Interviewer: An aromatic residue stands out at this site, a phenylalanine on a loop of the target, a BC1872 family protein from Paenibacillus.

The target sequence: MTREEILKLEGRLLDAAVAKHVMGWTDFTPIDPDYDFTVRANGRNSNYATSPDGKRTWFPVYHREISSAWEVLNKLIQLGMEINVGFYEKWDCAIDYRGTQYDEQAETAPEAICKASLLAVLGI

The starting nanobody: QVQLVESGGGLVQPGGSLRLSCAASRSTRIILGWGWYRQAPGKERESVASHLIVDMKMYADSVKGRFTISRDNAKNTVYLQMNSLKPEDTAVYYCTTLLAGSRGTSWGQGTQVTVSS

This is the structural model for those sequences.
């Protein structure tokens, strides 16, 4: 998978990628981009996964909710990454890890954090 | 502007297997993933399996362990291997592509899967 492909991820697809590759979620149900919330038993059982602590639940809306994106930053810190989040004309998340810098800009801080974290964890 | 052609449906006994195929036309947009959906009579359409470009295979809980999604990039084709089929799996199965910025997926005619005792 390429940097360009990762940067095209958005919405719940971006959240699913962050949940899997950064936050350690497993056993994903299929993604429904139109739903951020709990799917009812009417056959819309989507956007669930198994959390790192073994709970079967919705993975967070990392790309939009700042509290969820903050969990991503804390995870990167636990992994030994150095992080700078700033605003100039857009939000920027710059990550230094093992001598390599991973930078990404986005219209929102959660999006910048999510995309930069994926690039850093995947090493691309 | 992706044309999708599903195939491989049929009538099988409970416990049997089928392999669905979905061939896609070439697209100028980046394909972020592939999906299989199904709709049984009188029920809403539900997502069955997805395969994202970030090496993620995803399954509805009702099919996990029995169904396997895979793709052949050279043939621009996605597959759904369905094992240990149950009468509850009876539905029309549709495939779709997950395109960047796309909302509201289009799908073809579907392929009927019937599991009868």
């Amino acid at each position: 998978m390429t940097r360009e492909e990762i940067l095209k991820l958005e919405g719940r697809l971006l959240d699913a990628a962050v949940a899997k590759h950064v936050m350690g979620w497993t056993d994903f149900t299929p993604i429904d981009p139109d739903y951020d919330f709990t799917v009812r038993a009417n056959g819309r059982n989507s956007n669930y996964a198994t959390s790192p602590d073994g709970k079967r639940t919705w993975f967070p809306v990392y790309h939009r909710e700042i509290s969820s994106a903050w969990e991503v930053l804390n995870k990167l810190i636990q992994l030994g990454m150095e992080i700078n989040v700033g605003f100039y004309e857009k939000w920027d998340c710059a990550i230094d890890y093992r001598g390599t810098q991973y930078d990404e800009q986005a219209e929102t801080a959660p999006e910048a954090i999510c995309k930069a974290s994926l690039l850093a964890v995947l090493g691309i | 502007q992706v044309q999708l052609v599903e195939s491989g449906g049929g009538l099988v006994q409970p416990g049997g297997s089928l392999r669905l195929s979905c061939a896609a036309s070439r697209s100028t947009r980046i394909i972020l993933g592939w999906g299989w959906y199904r709709q049984a009579p009188g029920k809403e359409r539900e997502s069955v399996a997805s395969h994202l470009i970030v090496d993620m295979k995803m399954y509805a809980d009702s099919v996990k362990g029995r169904f396997t999604i895979s793709r052949d990039n050279a043939k621009n084709t996605v597959y759904l291997q369905m094992n240990s089929l149950k009468p509850e799996d009876t539905a029309v199965y549709y495939c779709t592509t997950l395109l960047a910025g796309s909302r509201g997926t289009s799908w073809g005619q579907g392929t009927q899967v019937t599991v009868s005792s």

How should we read the outcomes?

Designer: Structures and outcomes alike are computed, so they describe predicted interface quality with no experiment behind them. Numbering is sequential along each chain.

Interviewer: Start with M58F in CDR2.

Designer: The binder's Met58 rests against target Phe28, Thr29 and Ile31. With the mutation, computed binding goes down sharply. No reliable pose emerges; perhaps a rigid ring fits poorly in this starting arrangement.

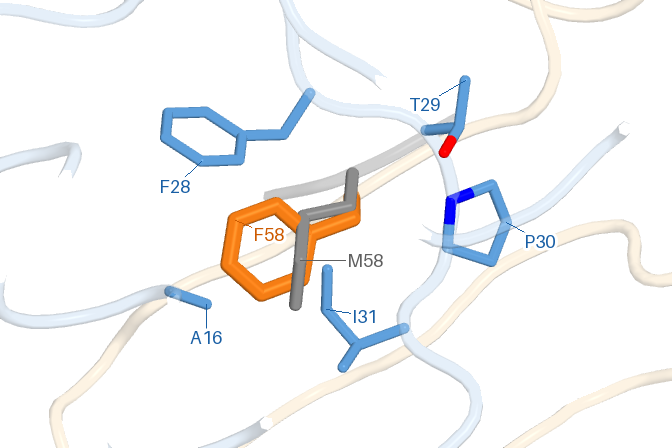
M58F near target Phe28 and Ile31, with the old side chain gray, the new orange and target residues blue. The close-ups each come from a single predicted structure, whose polar contacts are dashed; the discussion ignores those that don't recur across predictions.

Interviewer: What about M58F+R103T?

Designer: This also replaces CDR3's Arg103, which forms a salt bridge with target Asp34. The pair is expected to hurt, though less than M58F alone. Phe58 keeps methionine's partners, Thr103 finds no lasting contact, and the pose shifts, losing CDR2 backbone hydrogen bonds to target Lys20 and His21. R103T may let the binder move to accommodate the ring.

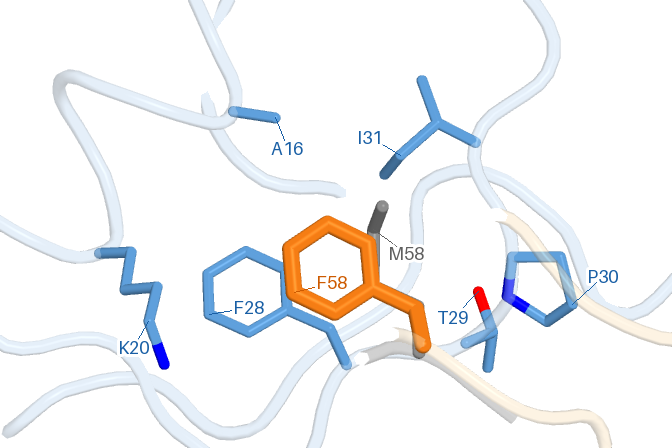
M58F beside target Phe28, Thr29 and Ile31.

Interviewer: And L32M in CDR1?

Designer: Leu32 lies against target Lys8. The modelled interface deteriorates badly, leaving the binder's placement uncertain. Methionine is also hydrophobic, so shape or flexibility may be the difficulty.

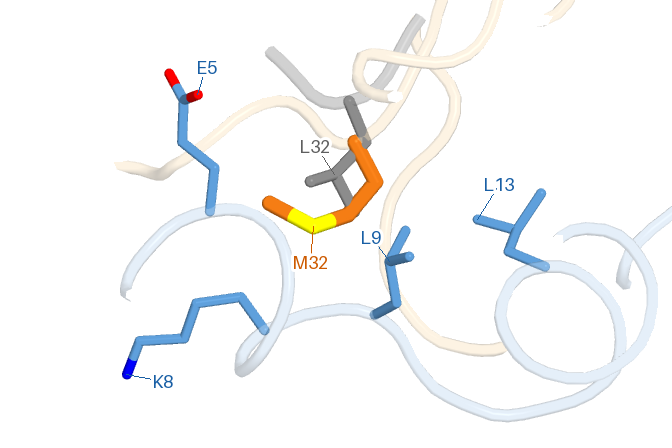
L32M near target Lys8, Leu9 and Leu13.

Interviewer: How does D55T fare?

Designer: Asp55 in CDR2 has a backbone hydrogen bond with target Lys20. Threonine is computed to be strongly unfavorable, with no dependable pose. Branching close to the backbone might disturb the loop shape supporting that bond.

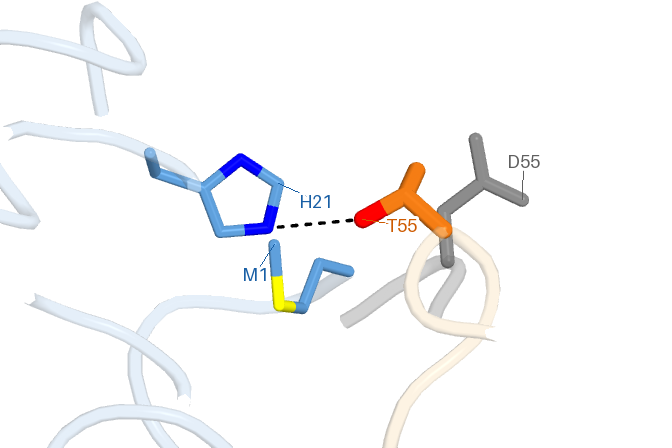
D55T near target Met1 and His21.

Interviewer: What happens with L32I+M58T?

Designer: The old residues touch target Lys8 and the Phe28 loop, respectively. Computed binding drops steeply. Without a credible pose or either mutation alone, the blame cannot be divided.

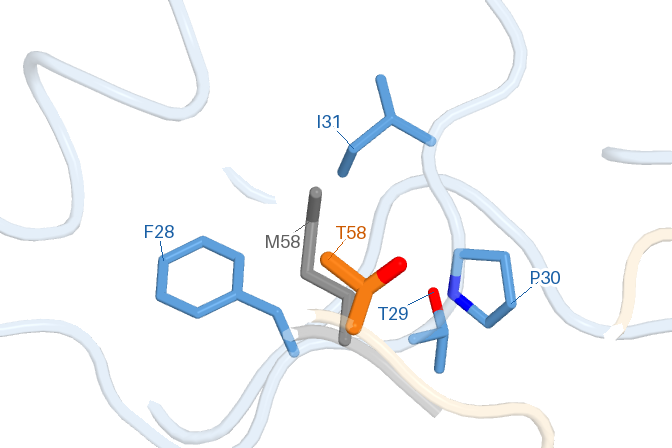
M58T beside target Phe28 through Ile31.

Interviewer: And G33W?

Designer: Gly33 in CDR1 makes no consistent target contact. The modelled interface improves, and this becomes the working design. Trp33 meets target Leu13, Ile31 and Pro33 and hydrogen-bonds to the Ile31 backbone, probably filling vacant hydrophobic space. Binder Ser50 bonds to that backbone too, Tyr37 bonds to target Asp32, and Leu98 reaches target Pro33. Binder Asp55 loses its backbone bond.

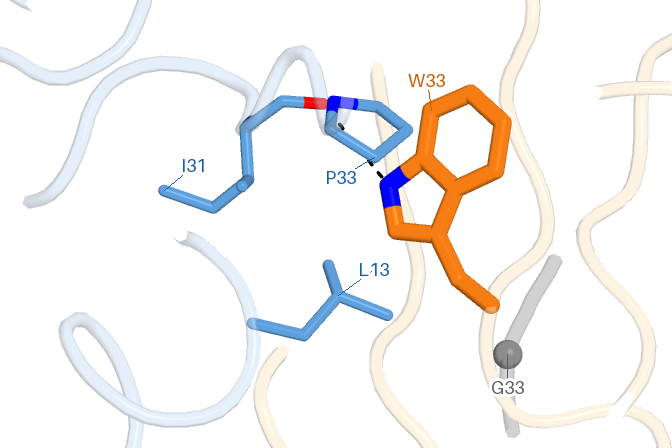
G33W among target Leu13, Ile31 and Pro33.

Interviewer: With Trp33 carried forward, what does L52K do?

Designer: Leu52 in CDR2 sits against target Leu13. Lysine is expected to hurt greatly, and the binder has no convincing placement. Burying a charge against that hydrophobic surface is the likely cost.

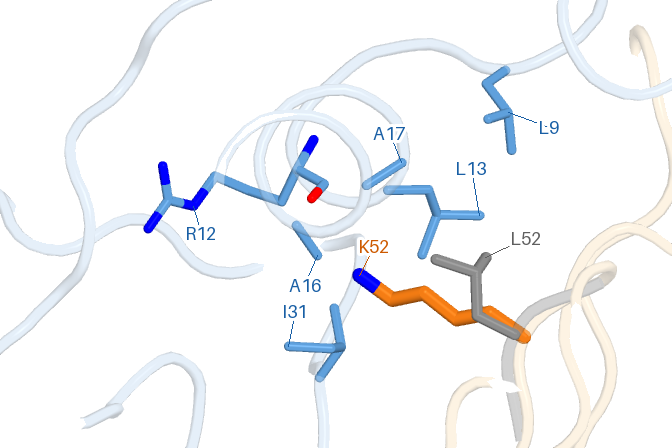
L52K laid onto the earlier design's pose, near target Leu13 and Ile31.

Interviewer: What about Y59N?

Designer: CDR2's Tyr59 now only grazes target Phe28, Thr29 and Pro30. Computed binding holds about level, so Tyr59 stays. Asparagine grazes the same residues, suggesting the ring contributes little.

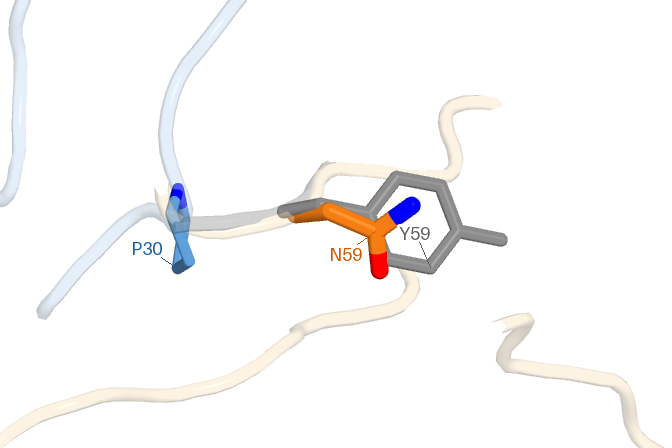
Y59N near target Pro30.

Interviewer: And L32F+Y59L?

Designer: Leu32 leans on target Lys8, while Tyr59 skims the Phe28 loop. This step is computed to be unfavorable. Both replacements keep those contacts, but binder Ile30 loses target Glu4, and binder Ala100 loses Lys8. Since position 59 tolerates asparagine, I suspect the bulkier Phe32, though it isn't isolated.

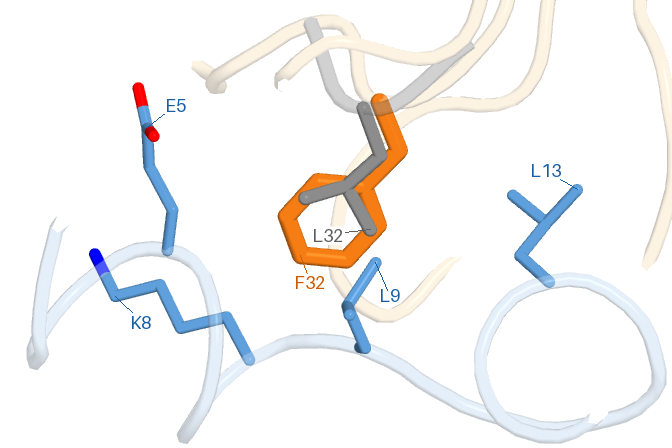
L32F near target Lys8 and Leu13.

Interviewer: How about S50Q+D55E, both in CDR2?

Designer: Ser50 touches target Pro30 and bonds to the Ile31 backbone; Asp55 brushes target Lys20. The modelled interface is about as good as before, and neither mutation is kept. Gln50 preserves the bond and adds packing against Ile31, while Glu55 remains peripheral. Losses may offset that gain: the hydrogen bonds from binder Trp33 and Tyr37, and Asp61's salt bridge with target Arg56.

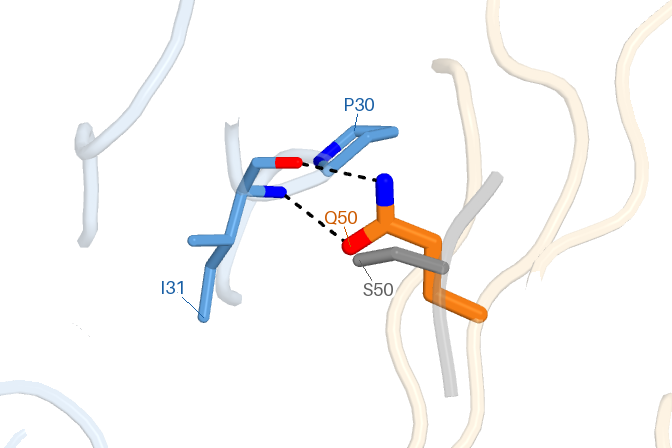
S50Q beside target Pro30 and Ile31.

Interviewer: What follows from S50P+L98T?

Designer: Ser50 holds that same backbone bond, and CDR3's Leu98 covers target Pro33. Computed binding goes far down, with no trustworthy pose. Proline cannot donate a hydrogen bond and threonine offers less hydrophobic surface, so either could be responsible.

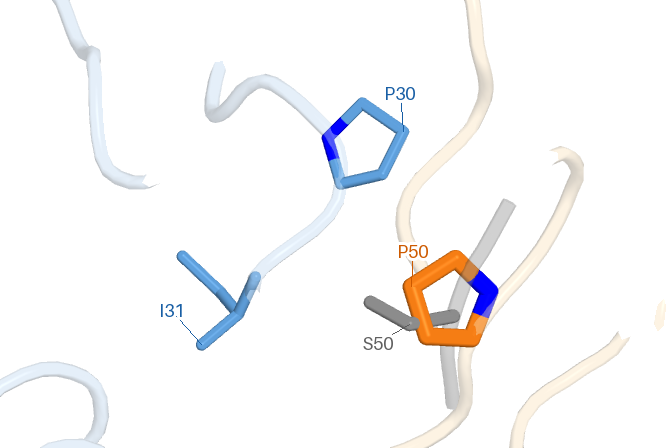
S50P beside target Pro30 and Ile31.

Interviewer: And D55S+L98I?

Designer: Asp55 lightly touches target Lys20, and Leu98 meets Pro33. Predicted binding is essentially unchanged, so the working design stands. Ser55 stays marginal and Ile98 adds target Leu13, but binder Trp33 and Tyr37 lose their hydrogen bonds. Position 55 may be more tolerant now that its backbone bond is already gone.

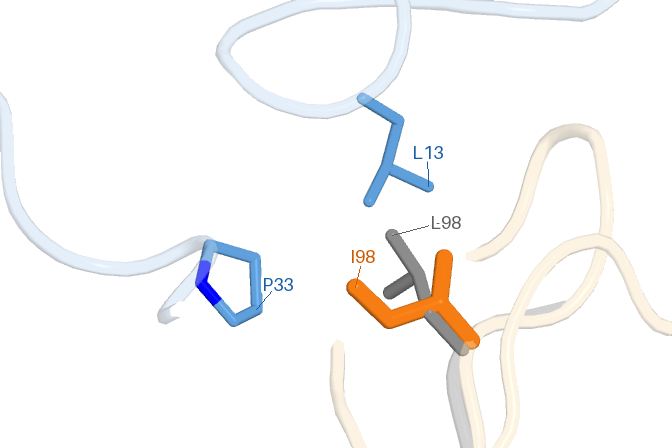
L98I near target Leu13 and Pro33.

Interviewer: What does M58R do?

Designer: Met58 still contacts target Phe28, Thr29 and Ile31. Here the modelled interface deteriorates. Arginine gives up Ile31 and brings positive charge near target Lys20, probably trading packing for repulsion. Binder Asp61 also loses its salt bridge.

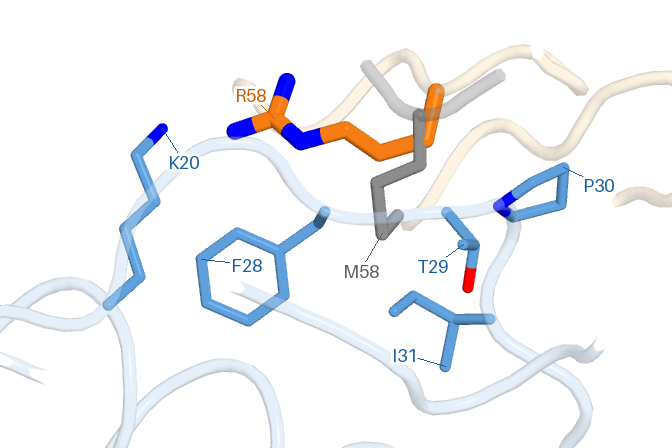
M58R near target Lys20, Phe28 and Ile31.

Interviewer: And M58F+L98Y?

Designer: Met58 lies along the target's Phe28 loop, and Leu98 against its Pro33. Computed binding goes up greatly, making this the working design. Phe58 contacts target Phe28 and Ile31. Tyr98 retains Pro33 and both touches and hydrogen-bonds to target Glu10, which binder Leu32 now reaches too.

A ring with a hydroxyl plausibly suits a proline beside an acid. Still, Tyr98 never appears alone, and Phe58, unfavorable earlier, may fit differently with Trp33 present, so the credit belongs to the pair.

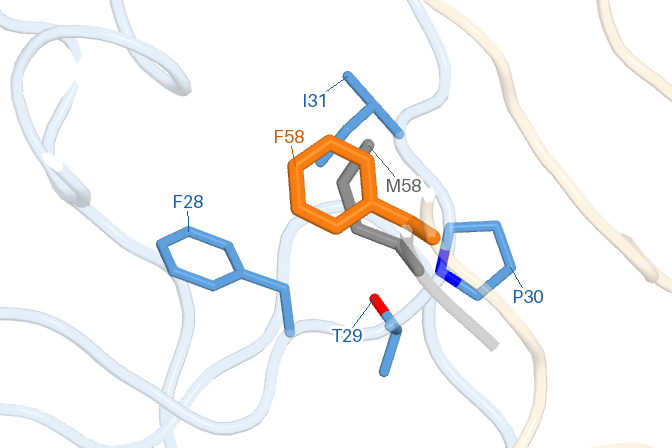
M58F beside target Phe28 through Ile31.

Interviewer: What about I53V+V54P in CDR2?

Designer: Ile53 just reaches target Glu5 and Leu9, while Val54 nestles against target Met1, Glu5, Ile6 and Leu9. Computed binding hardly moves, and the pair is dropped. Val53 packs more closely, Pro54 switches to target Thr2, and binder Arg71 gains a salt bridge with Glu5. These gains seem to balance the contacts lost.

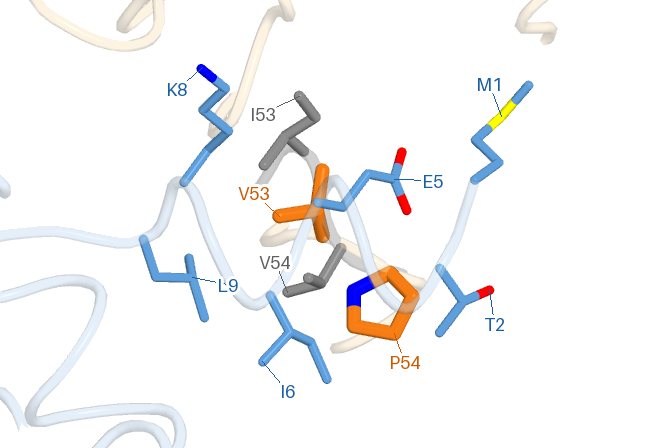
I53V+V54P near target Thr2, Glu5 and Leu9.

Interviewer: Which design comes out best overall?

Designer: G33W+M58F+L98Y, with a confidently modelled interface and predicted binding far above the start.

Its sequence: QVQLVESGGGLVQPGGSLRLSCAASRSTRIILWWGWYRQAPGKERESVASHLIVDMKFYADSVKGRFTISRDNAKNTVYLQMNSLKPEDTAVYYCTTYLAGSRGTSWGQGTQVTVSS

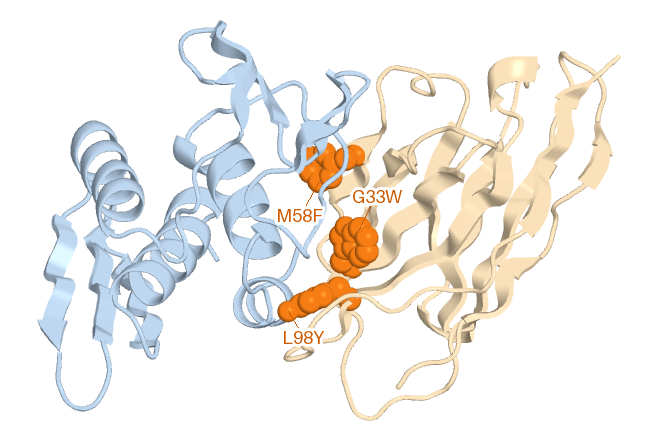
The whole final complex, target pale blue and binder pale orange, with side chains that differ from the start as orange spheres.

Interviewer: What does this target want from a binder?

Designer: The predictions favor hydrophobic cover over target Leu13, Phe28, Ile31 and Pro33, edged with hydrogen bonds. On the binder, that means tryptophan at 33, leucines at 32 and 52, a donor at 50 for the target's Ile31 backbone, and Phe58 together with Tyr98, which reaches target Glu10. With Trp33 present, positions 53, 54, 55 and 59 appear to allow some variation.

They disfavor positive charge at 52 or 58, replacing Leu32, the pair S50P+L98T, and putting M58F or D55T alone into the starting nanobody.